Client: The target is the UPF0437 protein asl1434 from Nostoc sp.: MQVEETSIEEIQTKIKRLNSKAGQMKMDLHDLAEGLPTDYTQLMDVAAATYEIYRQLDELKQELKKLENAK

The starting antibody Fv is: VH: EVQLVQSGAEVKKPGSSVKVSCKASGLTRFILRFSWVRQAPGQGLEWMGGIDLISETANYAQKFQGRVTITADESTSTAYMELSSLRSEDTAVYYCARDFLEYGEGNWYIDSWGQGTLVTVSS VL: NFMLTQPHSVSESPGKTVTISCTRSSGSFDYNLAYWYQQRPGSAPTTVIYRNSERPSGVPDRFSGSIDSSSNSASLTISGLKTEDEADYYCQSYDSSLNRLVFGGGTKLTVL

Predicted starting complex, target first:
Amino acid sequence: MQVEETSIEEIQTKIKRLNSKAGQMKMDLHDLAEGLPTDYTQLMDVAAATYEIYRQLDELKQELKKLENAK
Amino acid sequence: EVQLVQSGAEVKKPGSSVKVSCKASGLTRFILRFSWVRQAPGQGLEWMGGIDLISETANYAQKFQGRVTITADESTSTAYMELSSLRSEDTAVYYCARDFLEYGEGNWYIDSWGQGTLVTVSS
Amino acid sequence: NFMLTQPHSVSESPGKTVTISCTRSSGSFDYNLAYWYQQRPGSAPTTVIYRNSERPSGVPDRFSGSIDSSSNSASLTISGLKTEDEADYYCQSYDSSLNRLVFGGGTKLTVL
């Protein structure tokens, strides 16, 4: 119970941090799209970073839901 | 499109520590992970550990657990590897590497290597 | 987790073809793909094959890669061997269960 609450708080903190990174990435993605075809060679790097941030967010949100449902 | 430059060669005594730096340039904003790989003279490549810049967590090969610390400073795009309790067997070239993710498959590989840092451990 | 096993050395004459094997002890190259690195003496490794069979820009088309699911192996094939191909070659795959890169032991290619 006490350990689960600490884990929930830790996961929530990670989610907040990754949401901030995702917001920065959305801006990068928007700026890249606005400037195409300029810097089209960055598309794969931007896509990989965007994908991985949201994949990790998804894992954290699923873990959080499991912990909250177990209470 | 990422270049990695490592700190210079070092000569160390047994029992001491070494900290190797790896500065990235180019598209550093999108670097997701660094790995550290070493190569003893005449030997193969040995993965030591890596750091995930999204989660800010490092993981290590079991052989090095407890002796290696991998960190990164995102503001300077620099990764660090510190190896403690050095022995003569730790004489090797230490490479930093930028890992790249094949989207959708969880397949990480090295797309950029640093030039390597020779660490010599001798009395 | 798994291991990647390569022959310690291979040799072949200039102009001929050599194949370097990489056998995976568990899991599958269909899921966690093979990557190949070339390391010339005194140099850092460079990528010569990614995703089992793809060549980076600048890598000659005489380098090719493949997998064989029945033997759970990957192969690097170099045709038209040149003396500049003398190098150590490493296969690599990803272990998702341990979040680590796994290298084969390396193969020294000698061109005689």

How does it sit?

Consultant: Its heavy chain lies against a helical surface. Numbering is sequential along each chain, with H: and L: marking heavy and light residues and target residues unprefixed. H:F30 rests on M25, D28, D45, V46 and A49, and H:I54 on L18, E52, I53 and Q56. Salt bridges join H:R29 to D28, H:R98 to D45, H:E56 to R17 and H:E74 to K21. All structures and effects here come from computation, not experiment.

Client: What do H:R29Y and H:E56L do?

Consultant: The predicted effect is strongly negative. Neutral side chains cannot keep the salt bridges to D28 and R17, which may explain why no reliable pose emerges.

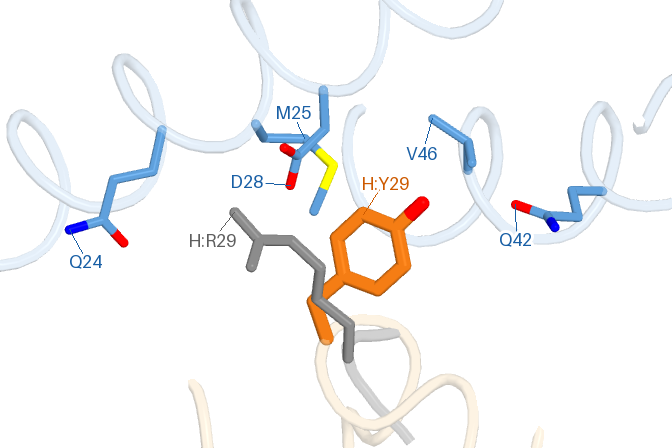
H:R29Y near D28, with the old side chain gray, the new orange and target residues blue. These views use one predicted model apiece and draw its polar contacts as dashes; the discussion ignores those that don't recur across predictions.

Client: How about H:L27Q, H:D52S and H:R98L?

Consultant: That candidate ranks far lower. Originally H:L27 lies against Q42 and D45, H:D52 hydrogen-bonds to Q56, and H:R98 pairs with D45. Serine removes a negative charge near E52, but any relief seems outweighed, and the binder's placement becomes uncertain.

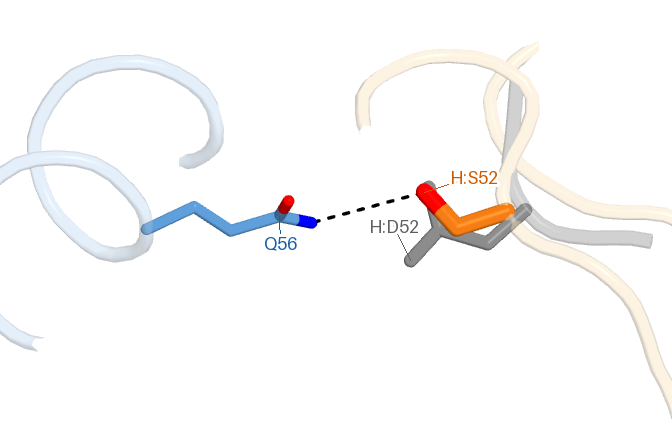
H:D52S beside Q56.

Client: And H:D52Y, H:R98L and H:L101H?

Consultant: They come out behind in the prediction. The pose changes: H:Y52 meets D45 and A49 instead of Q56, while H:H101 leaves Y51 and E52 to hydrogen-bond with Q42. Uncharged H:L98 loses the D45 bridge.

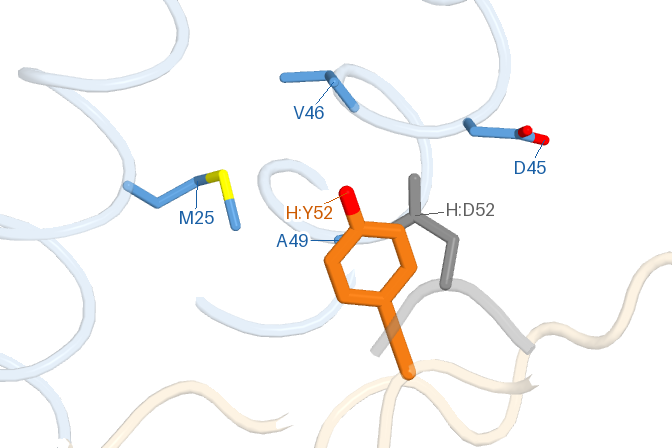
H:D52Y near D45 and A49, with the old binder overlaid on the new pose.

Client: What about H:R29Y, H:D52S and H:L101N?

Consultant: This is expected to be a much weaker binder. It gives up the charge facing D28, alters Q56's partner and makes the residue against Y51 and E52 polar. No dependable pose shows which matters most.

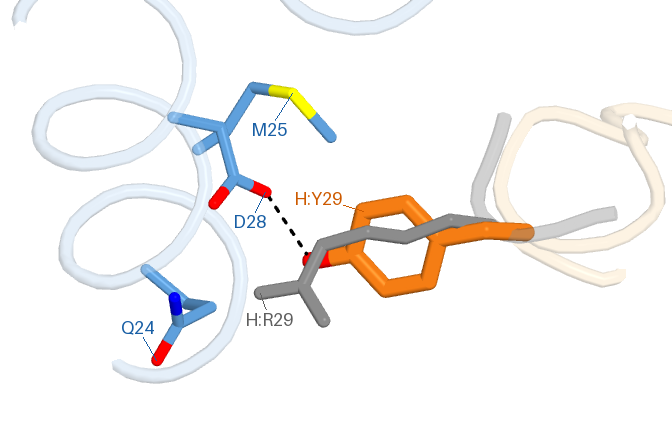
H:R29Y near Q24, M25 and D28.

Client: What happens with H:F30Y, H:E56W and H:G104L?

Consultant: The predicted effect is positive, making this the current lead. H:Y30 keeps the ring's packing, and its hydroxyl allows a hydrogen bond to D28. H:W56 gives up the R17 bridge for a glancing touch, and H:L104 has no lasting contact where glycine brushed Y51. Tyrosine plausibly helps, though it is not tested alone.

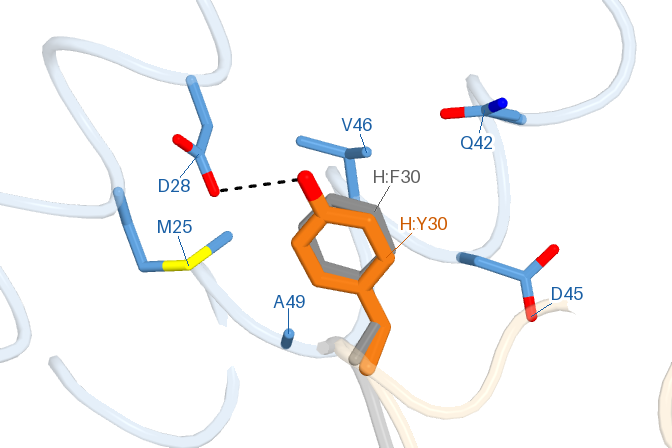
H:F30Y among M25, D28, V46 and A49.

Client: How do H:Y30V and H:L101H fare?

Consultant: They rank far below the current lead, with no convincing pose. Valine probably cannot fill the ring's place between M25 and A49, and it has no hydroxyl for D28. Histidine also replaces a leucine resting on Y51.

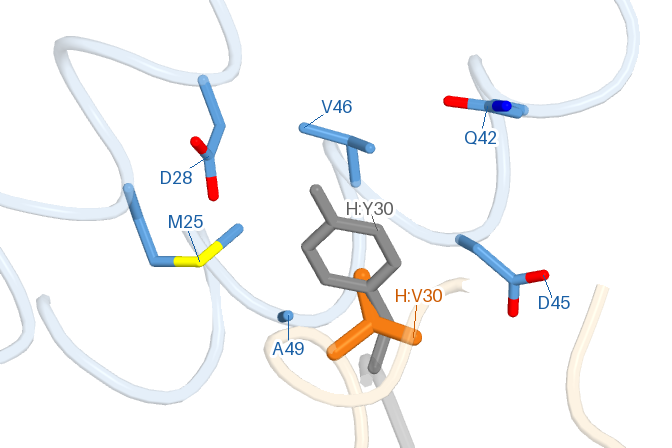
H:Y30V among M25, D28, V46 and A49.

Client: And H:L27G, H:L32I and H:W56D?

Consultant: The prediction puts them behind. H:I32 reaches E52 as well as A49, H:D56 still only grazes R17, and the H:L53 backbone gains a bond to R17. Glycine, however, abandons Q42 and D45, a likely cost.

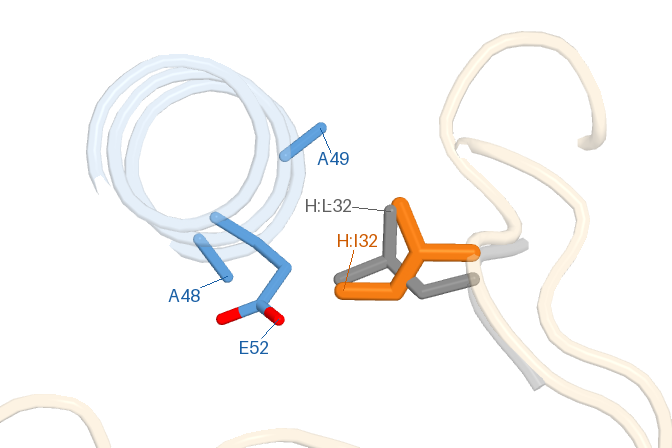
H:L32I beside A48, A49 and E52.

Client: What about H:W56D with H:L104P?

Consultant: The predicted effect is negative. Neither position has much contact before or after, so the cause may be indirect. Despite new hydrogen bonds elsewhere to R17 and Y51, H:L101 comes off Y51 and H:W108 off E52.

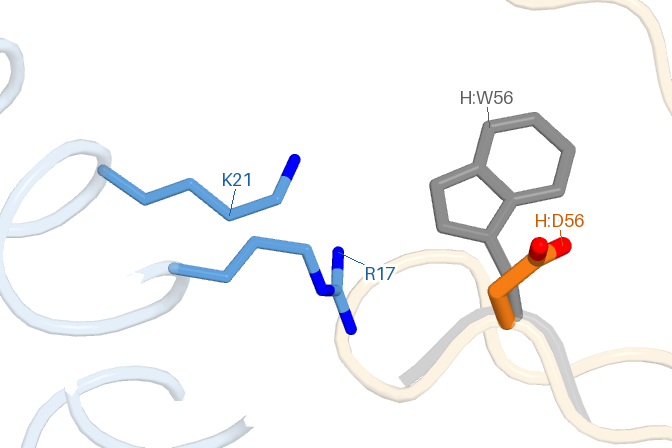
H:W56D near R17 and K21.

Client: Suppose the mutations are H:R29E, H:D52T and H:I54N?

Consultant: A much weaker binder is expected. Glutamate would face D28 with a like charge, threonine changes Q56's partner, and asparagine would put a polar group against L18 and I53. These are inferences, since the new pose is unreliable.

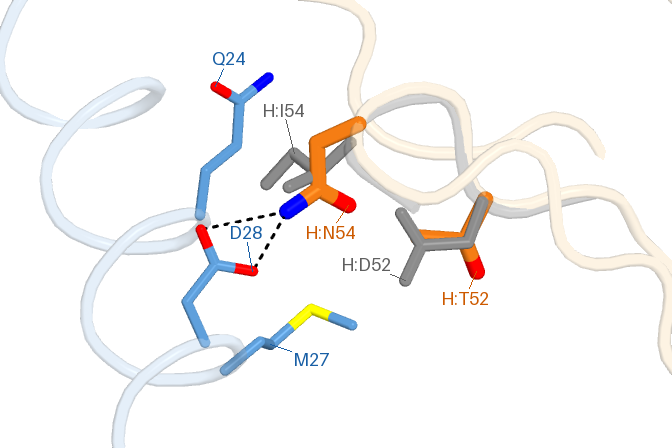
H:I54N and H:D52T near Q24, M27 and D28, with the old binder overlaid on the new pose.

Client: How about H:L53A, H:I54N and H:R98Y?

Consultant: This candidate ranks far lower and cannot be placed with confidence. H:L53 only brushes K21 in the current lead, so losing isoleucine's hydrophobic packing and arginine's D45 bridge seems the likelier cause.

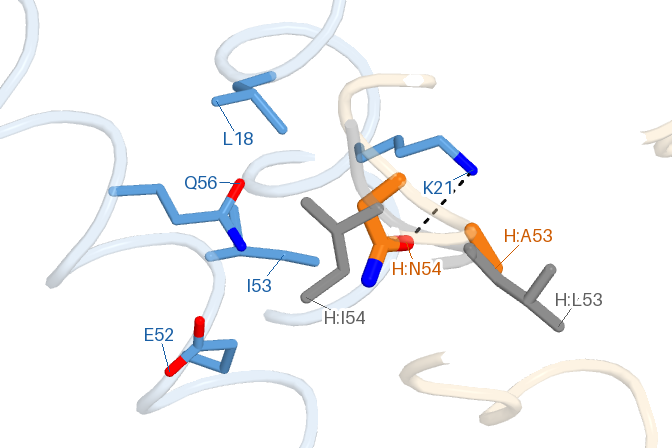
H:I54N and H:L53A near L18, K21 and I53.

Client: What do H:L27G, L:L33A and L:N99K do?

Consultant: They come out far behind in the prediction. Leucine's packing on Q42 and D45 disappears, as do the bridges from H:R29 and H:R98. H:T28 moves onto D45 and backbone bonds form to K21 and R17, apparently without compensating. The light-chain mutations add only a faint touch of L:K99 on E59.

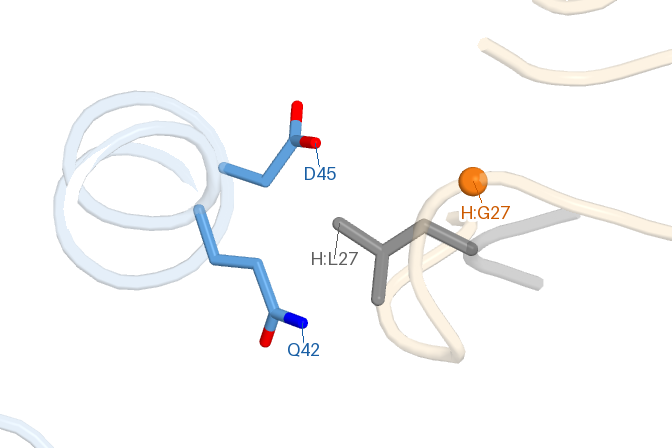
H:L27G beside Q42 and D45.

Client: And H:L32I with H:Y103I?

Consultant: This ranks higher and becomes the current lead. H:I32 keeps A49 and adds E52. H:I103 settles against A47, A48 and Y51, where tyrosine has no stable contact. A compact hydrophobic side chain may suit the surface these small alanines leave open, though either mutation could contribute.

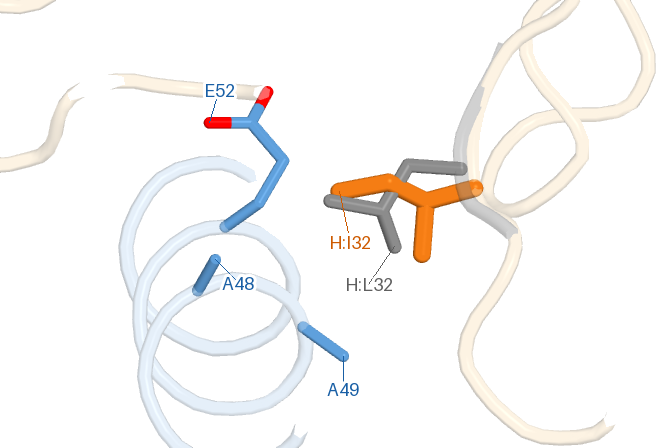
H:L32I near A48, A49 and E52.

Client: What about H:L27G, H:E102D and H:E105P?

Consultant: Their predicted effect is negative. H:P105 gains packing on Y51, and position H:102 stays out of contact. Glycine again leaves Q42 and D45, and the bridges to D28 and K21 vanish, suggesting that leucine helps seat the surrounding loop.

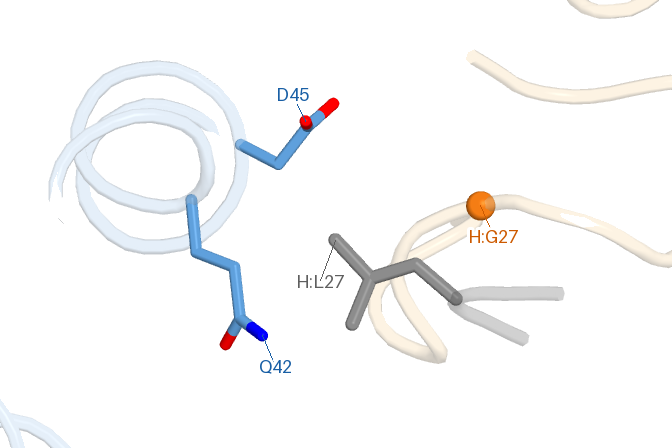
H:L27G near Q42 and D45.

Client: How do H:L27Q and H:R29Y compare?

Consultant: They are expected to give a weaker binder. Glutamine keeps Q42 but loses D45, while tyrosine merely skims Q24 and D28 in place of a salt bridge. Neighbouring H:Y30 also loses its D28 hydrogen bond and A49 packing.

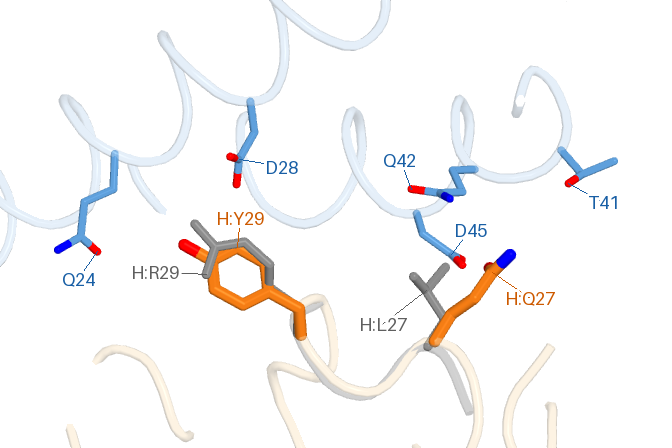
H:L27Q and H:R29Y near Q24, D28, Q42 and D45.

Client: And H:R29Y, H:S55E and H:F100R?

Consultant: That combination ranks far lower. H:E55 turns a light touch on R17 into a salt bridge, and H:R100 bridges to D45. But the D28 bridge goes, along with phenylalanine's packing on M44 and D45, H:L27's on D45 and H:Y30's on A49. The new charge pairs appear a poor substitute.

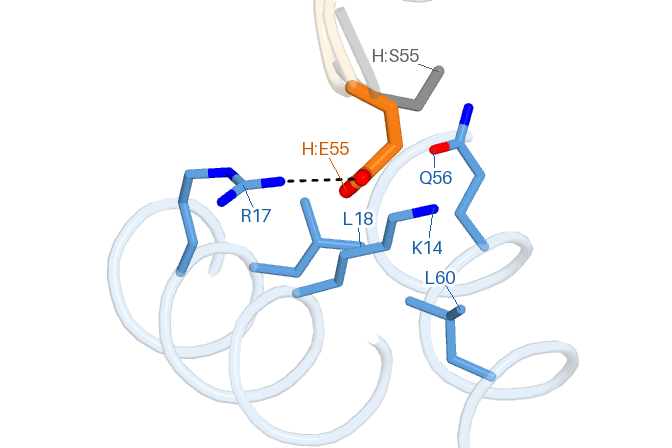
H:S55E near K14, R17 and L18.

Client: What happens with H:R29K, H:L104P and L:Y31S?

Consultant: This candidate comes out ahead in the prediction and is now the current lead. Lysine preserves the positive charge and the D28 bridge, H:P104 comes just within reach of Y51, and position L:31 remains without lasting contact. The contacts do not explain the gain.

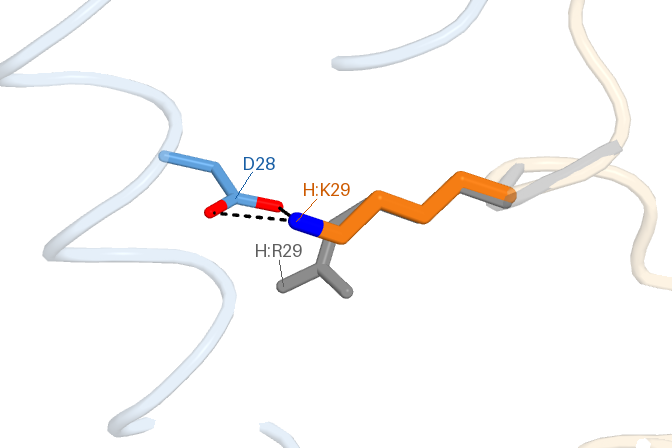
H:R29K beside D28.

Client: How about H:L27G, H:W56D and L:D30G?

Consultant: They rank lower. Glycine retains only a trace of contact with Q42, and H:K29 loses its D28 bridge, which probably outweighs new backbone bonds to R17. Position H:56 shifts from grazing K21 to grazing R17, while L:30 stays uninvolved.

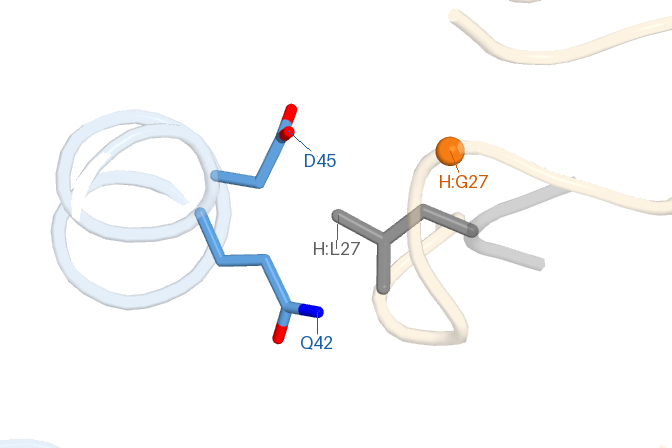
H:L27G alongside Q42 and D45.

Client: Which design is best overall?

Consultant: The one carrying H:R29K, H:F30Y, H:L32I, H:E56W, H:Y103I, H:G104P and L:Y31S. It ranks far higher than the start and has a confidently predicted interface.

Its sequence is: VH: EVQLVQSGAEVKKPGSSVKVSCKASGLTKYIIRFSWVRQAPGQGLEWMGGIDLISWTANYAQKFQGRVTITADESTSTAYMELSSLRSEDTAVYYCARDFLEIPEGNWYIDSWGQGTLVTVSS VL: NFMLTQPHSVSESPGKTVTISCTRSSGSFDSNLAYWYQQRPGSAPTTVIYRNSERPSGVPDRFSGSIDSSSNSASLTISGLKTEDEADYYCQSYDSSLNRLVFGGGTKLTVL

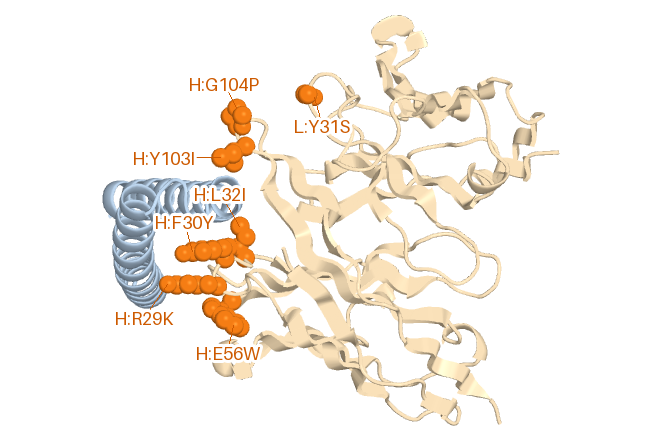
The final complex, target pale blue and binder pale orange, with side chains that differ from the start as orange spheres.

Client: So what does this target want from a binder?

Consultant: The predictions favor heavy-chain hydrophobic packing bordered by positive charges. That means tyrosine at H:30, covering M25, V46 and A49 while bonding to D28, with lysine or arginine at H:29 for D28 and arginine at H:98 for D45. They also favor aliphatic side chains: H:L27 against Q42 and D45, H:I32 against A49 and E52, H:I54 against L18 and I53, and H:I103 against A47 and Y51. H:F100, H:L101 and H:W108 complete the packing, and H:D52 bonds to Q56 despite nearby E52.

Because the mutations come in groups, individual preferences are inferred. Still, the predictions argue against glycine or glutamine at H:27, losing the ring at H:30, losing positive charge at H:29 or H:98, aspartate at H:56, and polar replacements at H:54, H:100 or H:101.